The starting design is a 76-residue minibinder that lays its third helix across the strands of its target, a TfoX N-terminal domain-containing protein from Micrococcales. All structures and binding effects described here are computed, not measured.

Target sequence: MAYDEVLAHRIREILADEPDLTERAMFGGLGFMLSGHMAAAAGSGGDVMVRVDPADAAEHHASGLVEPMIMRGKEMAGWMEAPADAVATDEALAQVVGWGVAYVRTLPPKVKKPKAR

Starting binder: EEDLWDEIERAFKENFSNKKSKKFVIKYGGKEIVLDSDDPMSYVEQFVGSDEIQDDIQTALAMMMMFGGFSEEDEQ

Predicted complex (target, then binder):
Amino acid sequence: MAYDEVLAHRIREILADEPDLTERAMFGGLGFMLSGHMAAAAGSGGDVMVRVDPADAAEHHASGLVEPMIMRGKEMAGWMEAPADAVATDEALAQVVGWGVAYVRTLPPKVKKPKAR
Amino acid sequence: EEDLWDEIERAFKENFSNKKSKKFVIKYGGKEIVLDSDDPMSYVEQFVGSDEIQDDIQTALAMMMMFGGFSEEDEQ
């Protein structure tokens, strides 16, 4: 049902110094947003989604920590998942989350928008 | 991230699993955005408009696919 609260706490500690961190729950996961862009998300089984630079995805995949996310047989460029055992250590989790932070910081910050009418 | 994220999540839940149409419409920021239910990421990549809208929709798709209980068989 809900995301893994221990995992979410670990990610918050990694991102503690980010001045614009916000969190958004969707579909039962908890996304960690930097300036409106989701860098990483925590799942209910201790798994992590991370958004990486698509140009770096093959290198990150070769690390063995993450796999590309697949939608209807097609790779979702830059979106990768780490199973819970891949990020069981704080070092591995920080590495994976750090890839998301690095990519998201290359993107223009989002401007808050009012609700569509 | 407020009402707009809720609207996107709702629209995806209603339209993506239904499969009655190959295309579905999201109303966002005063615009109508058409997505292809068979390949929404490719359609998002071709979206001509606000980069923020493209990013928001891509993010919601990723969250839905990772966490949303999408149980349709992967084509492998």

Helix 3 runs from target K110, past M49 and W79, to F27. Helix 1 lies against target R24, M26 and F27, while the start of helix 2 meets the target loop spanning M69 to M76. Below, residues belong to the binder unless marked as the target's.

## Mutant 1

Problem: E52 touches target K110 and V111, M65 rests on target M71 and M76, and E75 grazes target R72. What do E52->D, M65->N and E75->W do?

Solution: Predicted affinity increases, making this the current lead. D52 keeps the old contacts, N65 adds a hydrogen bond to the target I70 backbone, and W75 covers target M71 and R72. Either addition may secure that loop.

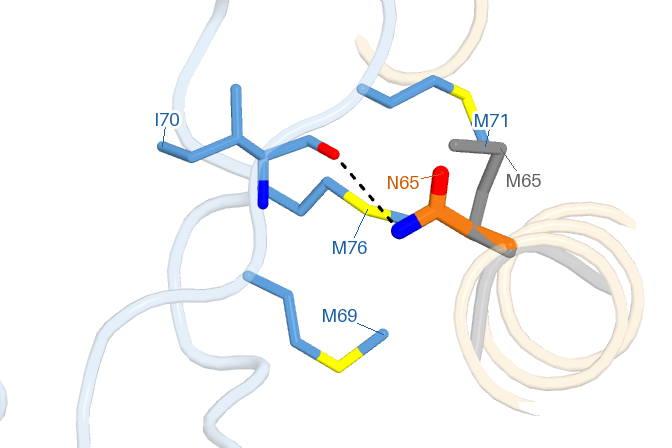
M65->N beside target I70, M71 and M76, with the old side chain gray, the new orange and target residues blue. Each close-up shows one of several predicted models, with close polar atoms joined by dashes; only those that persist from model to model count as bonds in the text.

## Mutant 2

Problem: D55 bonds with target H37, R51 and K110, F67 lies against target F27, G29, A41 to G43 and M49, and F70 touches target F27. How do D55->L, F67->I and F70->D fare?

Solution: The mutant scores below the current lead. L55 forfeits two salt bridges, I67 loses target A41, A42 and M49, and D70 leaves target F27. Each loss could contribute.

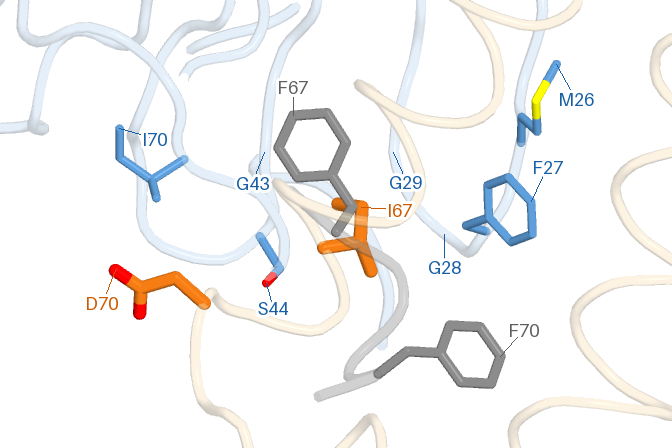
F67->I and F70->D near target F27, G29, G43 and I70.

## Mutant 3

Problem: E1 has no steady partner, W5 contacts target R24, M26 and M33, and D52 meets target K110 and V111. What follows from E1->H, W5->F and D52->E?

Solution: They are predicted to boost binding and are carried forward. H1 stays free, F5 keeps the same partners, and E52 adds packing against target V111. The smaller ring or the longer acid may fit better.

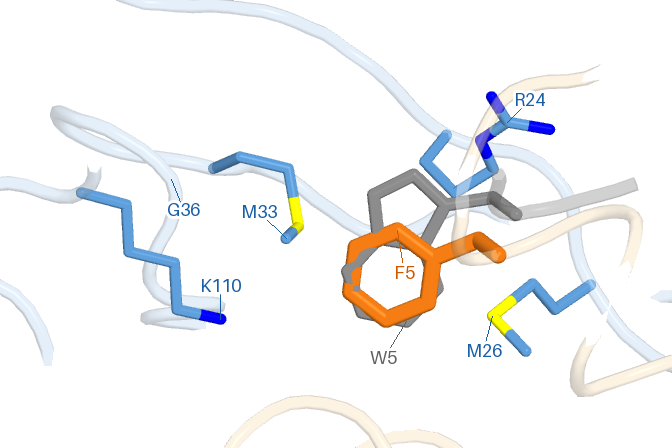
W5->F against target R24, M26 and M33.

## Mutant 4

Problem: E52 hydrogen-bonds to the target V111 backbone, D56 pairs with target K110, and T59 sits on target M38 and W79. What about E52->Y, D56->S and T59->Y?

Solution: Predicted affinity decreases sharply. Y52 loses the backbone bond, and S56 trades a salt bridge for a hydrogen bond. Y59 reaches target R24, M26 and M33 but leaves W79, so its extra contacts apparently cannot compensate.

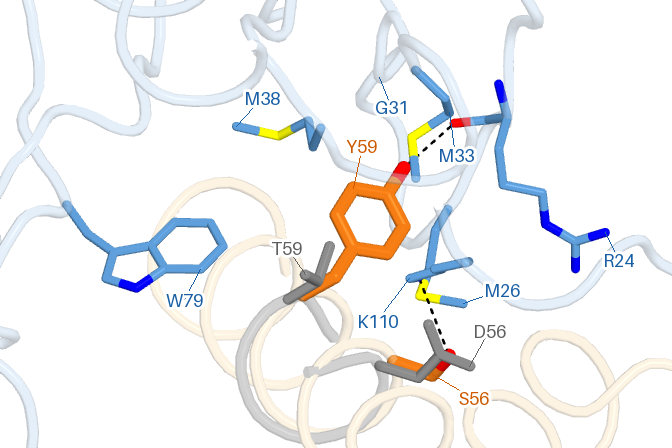
T59->Y and D56->S among target R24, M38, W79 and K110.

## Mutant 5

Problem: N18 is off the interface, and M41 leans on target M71 and M76. What happens with N18->K and M41->F?

Solution: This mutant is predicted to bind more weakly. K18 remains unengaged, and F41 only brushes target E75. A rigid ring probably follows this loop less well than flexible methionine.

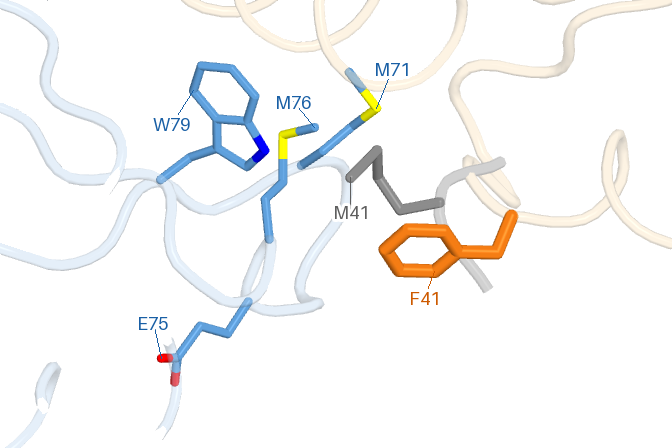
M41->F near target M71, E75 and M76.

## Mutant 6

Problem: F5 touches target R24, M26 and M33, A62 faces target M49 and W79, and M64 meets target F27. How do F5->Y, A62->L and M64->E compare?

Solution: They are predicted to destabilize the complex. All keep their partners, and L62 adds target M69 and M76. Leucine may crowd the site, or a charge may be unwelcome beside target F27.

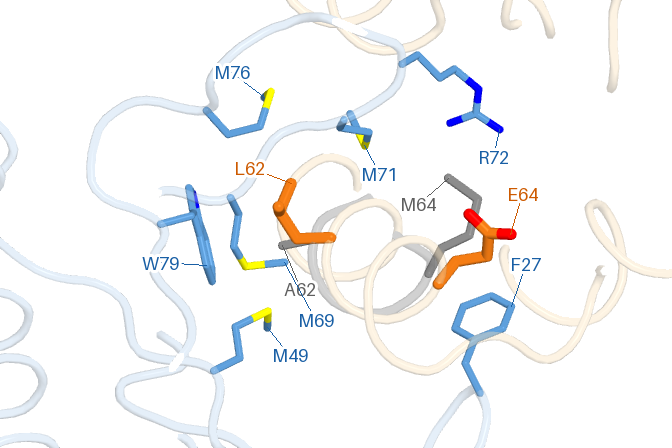
A62->L and M64->E with target F27, M49 and W79.

## Mutant 7

Problem: F12, F67 and F70 all contact target F27, with F67 also covering target A41 to G43. What do F12->Y, F67->P and F70->L change?

Solution: Predicted affinity decreases. Y12 holds its contact, but L70 disengages and P67 touches only target E81. Proline likely both vacates the ring's site and disturbs the helix.

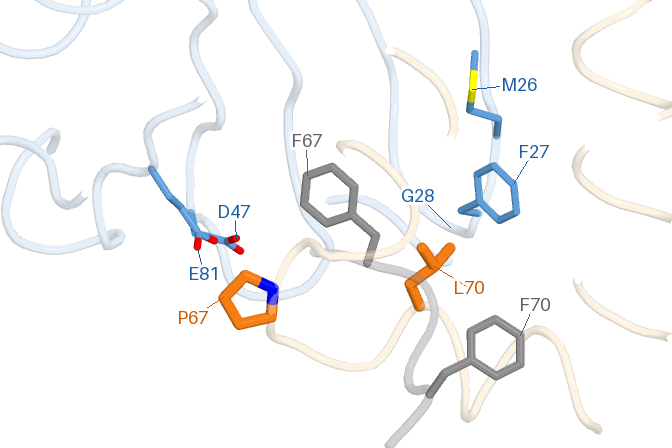
F67->P and F70->L near target F27 and E81, with the old binder laid onto the new pose.

## Mutant 8

Problem: Binder G29 has no lasting contact, and S37 makes a backbone hydrogen bond to target R72. What is the effect of G29->E and S37->K?

Solution: The mutant scores about level with the current lead, which stays. E29 finds no partner, and K37 keeps the bond, which presumably needs no particular side chain.

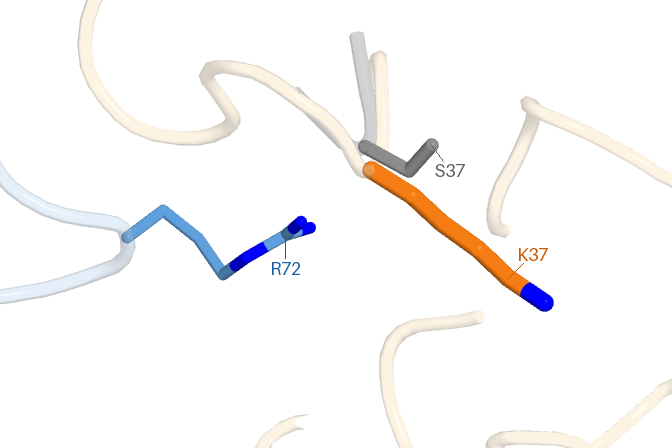
S37->K beside target R72.

## Mutant 9

Problem: L4 now lacks a steady contact, L61 touches target M71, and A62 sits against target M49 and W79. Where do L4->M, L61->Y and A62->G land?

Solution: They are predicted to diminish binding. M4 stays free and Y61 adds target M76, but G62 hardly reaches the target. Glycine may cost both snug packing and helix stability.

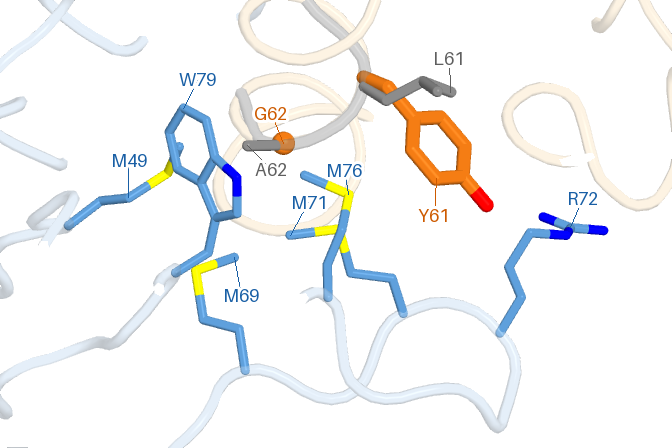
A62->G and L61->Y among target M49, M71, M76 and W79.

## Mutant 10

Problem: N65 bonds to the target I70 backbone, and W75 lies on target M71 and R72. What comes of N65->F and W75->E?

Solution: Predicted affinity decreases. F65 touches only target M71 and cannot make the hydrogen bond, while E75 lets go. Both plausibly loosen the hold on this loop.

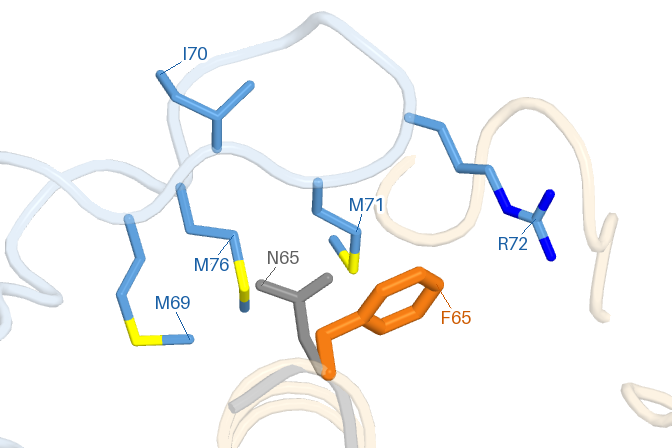
N65->F beside target I70, M71 and M76.

## Mutant 11

Problem: S37 has its backbone bond to target R72, and Q58 rests on and hydrogen-bonds to target W79. How do S37->K and Q58->M fare?

Solution: The mutant is predicted to bind more tightly and becomes the current lead. Both new residues only skim the target, so their contacts do not explain it. S37->K was part of neutral mutant 8, which hints at M58, perhaps through its helix preference.

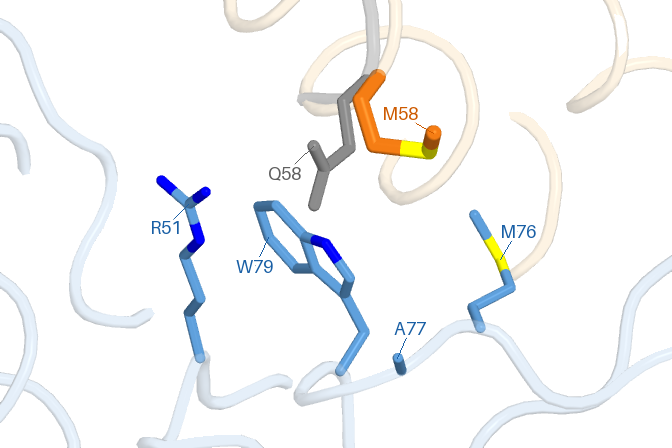
Q58->M near target R51, M76 and W79.

## Mutant 12

Problem: S21 is off the interface, M41 contacts target K74 and M76, and W75 rests on target R72. What do S21->A, M41->F and W75->N do?

Solution: The mutant scores far below the current lead. None of the new residues holds a contact, and D38 loses its salt bridge to target R72. Two supports for the target loop seem to fail together.

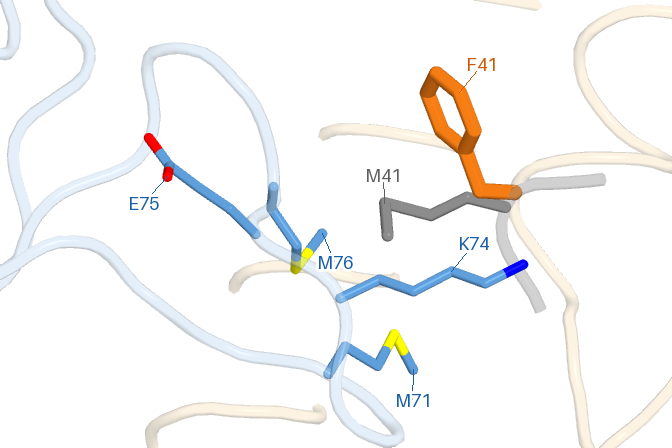
M41->F near target K74 and M76.

## Mutant 13

Problem: E52 bonds to target V111, D55 to target H37, R51 and K110, and E72 grazes target R72. What about E52->M, D55->E and E72->I?

Solution: They are predicted to destabilize the complex greatly. E55 keeps its partners and I72 meets target R72, but M52 loses the backbone bond. That loss, or strain from the longer acid, may be responsible.

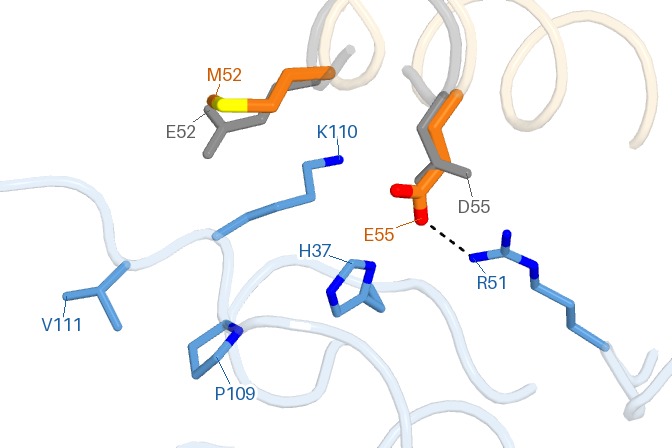
D55->E and E52->M with target H37, R51, K110 and V111.

## Mutant 14

Problem: E52 engages target K110 and V111, and L61 touches target M71. What follows from E52->L and L61->P?

Solution: Predicted affinity decreases steeply, and no reliable binding geometry emerges. Proline probably disrupts helix 3 midway, and leucine's side chain cannot hydrogen-bond.

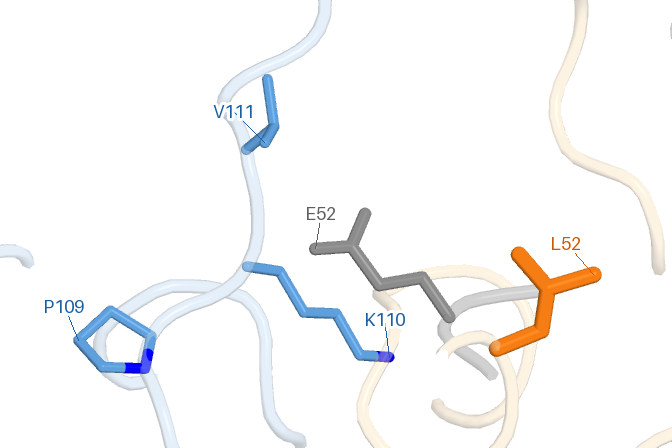
E52->L near target K110 and V111, with the mutant laid onto the earlier design's pose.

## Mutant 15

Problem: D6 pairs with target R24, M41 touches target K74 and M76, and A62 faces target M49 and W79. How do D6->Y, M41->F and A62->L compare?

Solution: This mutant is predicted to bind much more weakly. Y6 loses the salt bridge, F41 shifts to target M71, and L62 meets three more target methionines. D38 and D39 also lose their salt bridges, suggesting that the added bulk displaces the target loop.

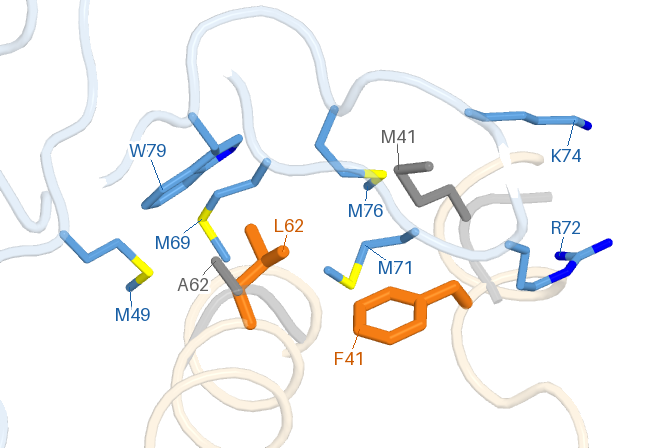
A62->L and M41->F among target M49, M71, M76 and W79.

## Mutant 16

Problem: Neither G29 nor S71 of the binder steadily contacts the target. What happens with G29->E and S71->E?

Solution: The pair is predicted to diminish binding. E29 gains a salt bridge to target K113, and E71 stays free. F67 slips off target F27, but the contacts offer no clear cause.

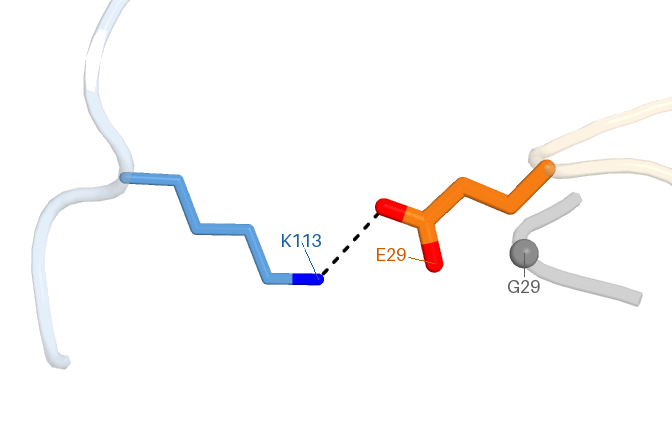
G29->E beside target K113.

## Mutant 17

Problem: M41 touches target K74 and M76, N65 bonds to target I70 amid the loop's methionines, and E72 skims target R72. Where do M41->Q, N65->K and E72->L land?

Solution: The mutant scores below the current lead. All three positions keep their contacts, leaving the cause unclear. Added polarity and charge among the target's methionines may be costly.

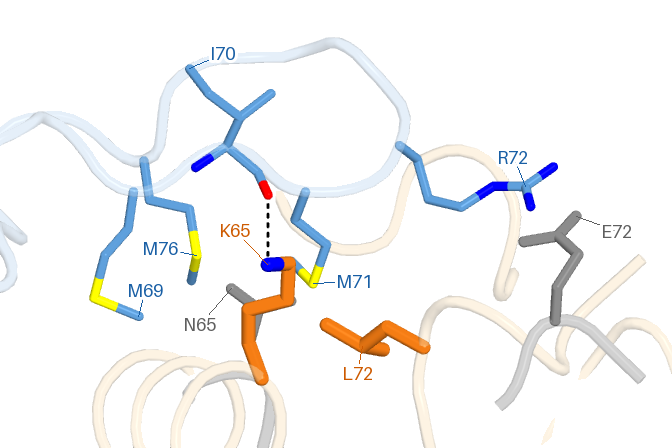
N65->K and E72->L near target I70, M71 and R72.

## Mutant 18

Problem: D55 forms salt bridges with target R51 and K110, M64 touches target F27, and E72 brushes target R72. What do D55->N, M64->F and E72->K do?

Solution: Predicted affinity decreases. F64 keeps its partner and K72 grazes target E81. N55 hydrogen-bonds to target H37 and R51 but loses both salt bridges, the likeliest cost.

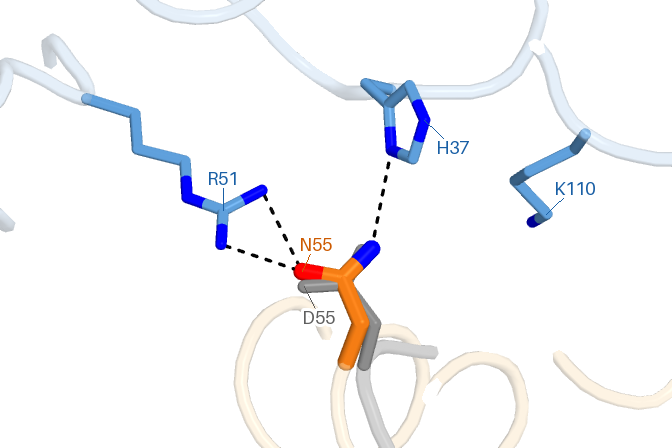
D55->N with target H37, R51 and K110.

## What the target favors

The best design is mutant 11, which scores far above the start and has a confidently predicted interface. It carries E1->H, W5->F, S37->K, Q58->M, M65->N and E75->W.

Final binder: HEDLFDEIERAFKENFSNKKSKKFVIKYGGKEIVLDKDDPMSYVEQFVGSDEIQDDIMTALAMMNMFGGFSEEDWQ

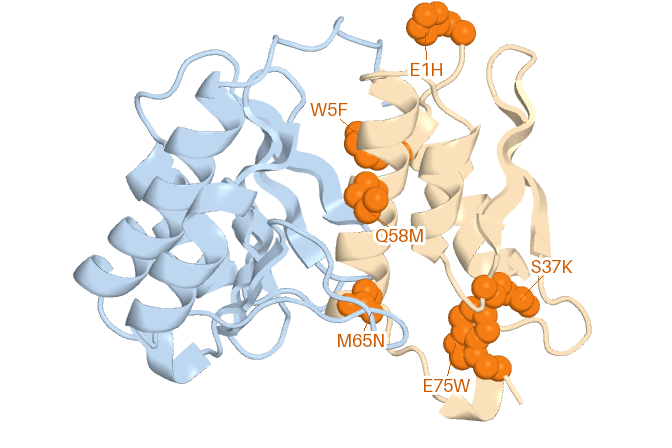
The final complex, with the target pale blue, the binder pale orange and side chains that differ from the start as orange spheres.

Because substitutions come in groups, single-position preferences are inferences. The predictions favor an unbroken helix 3 with acidic E52, D55 and D56 facing the target's basic patch around R51 and K110. Next come compact T59 and A62 against target W79, flexible M63 and M66 over target M49, and aromatic F67 on target A41 to G43. From helix 1, F5 covers target M26 and M33, and D6 pairs with target R24.

Along the target's M69 to M76 loop, the predictions favor pliable M41, hydrogen-bonding N65, aromatic W75, and acidic D38 and D39. They disfavor proline or glycine in the helix 3 interface, phenylalanine at 41, extra bulk at 59 or 62, hydrophobic residues at 52, and loss of the charge at 55.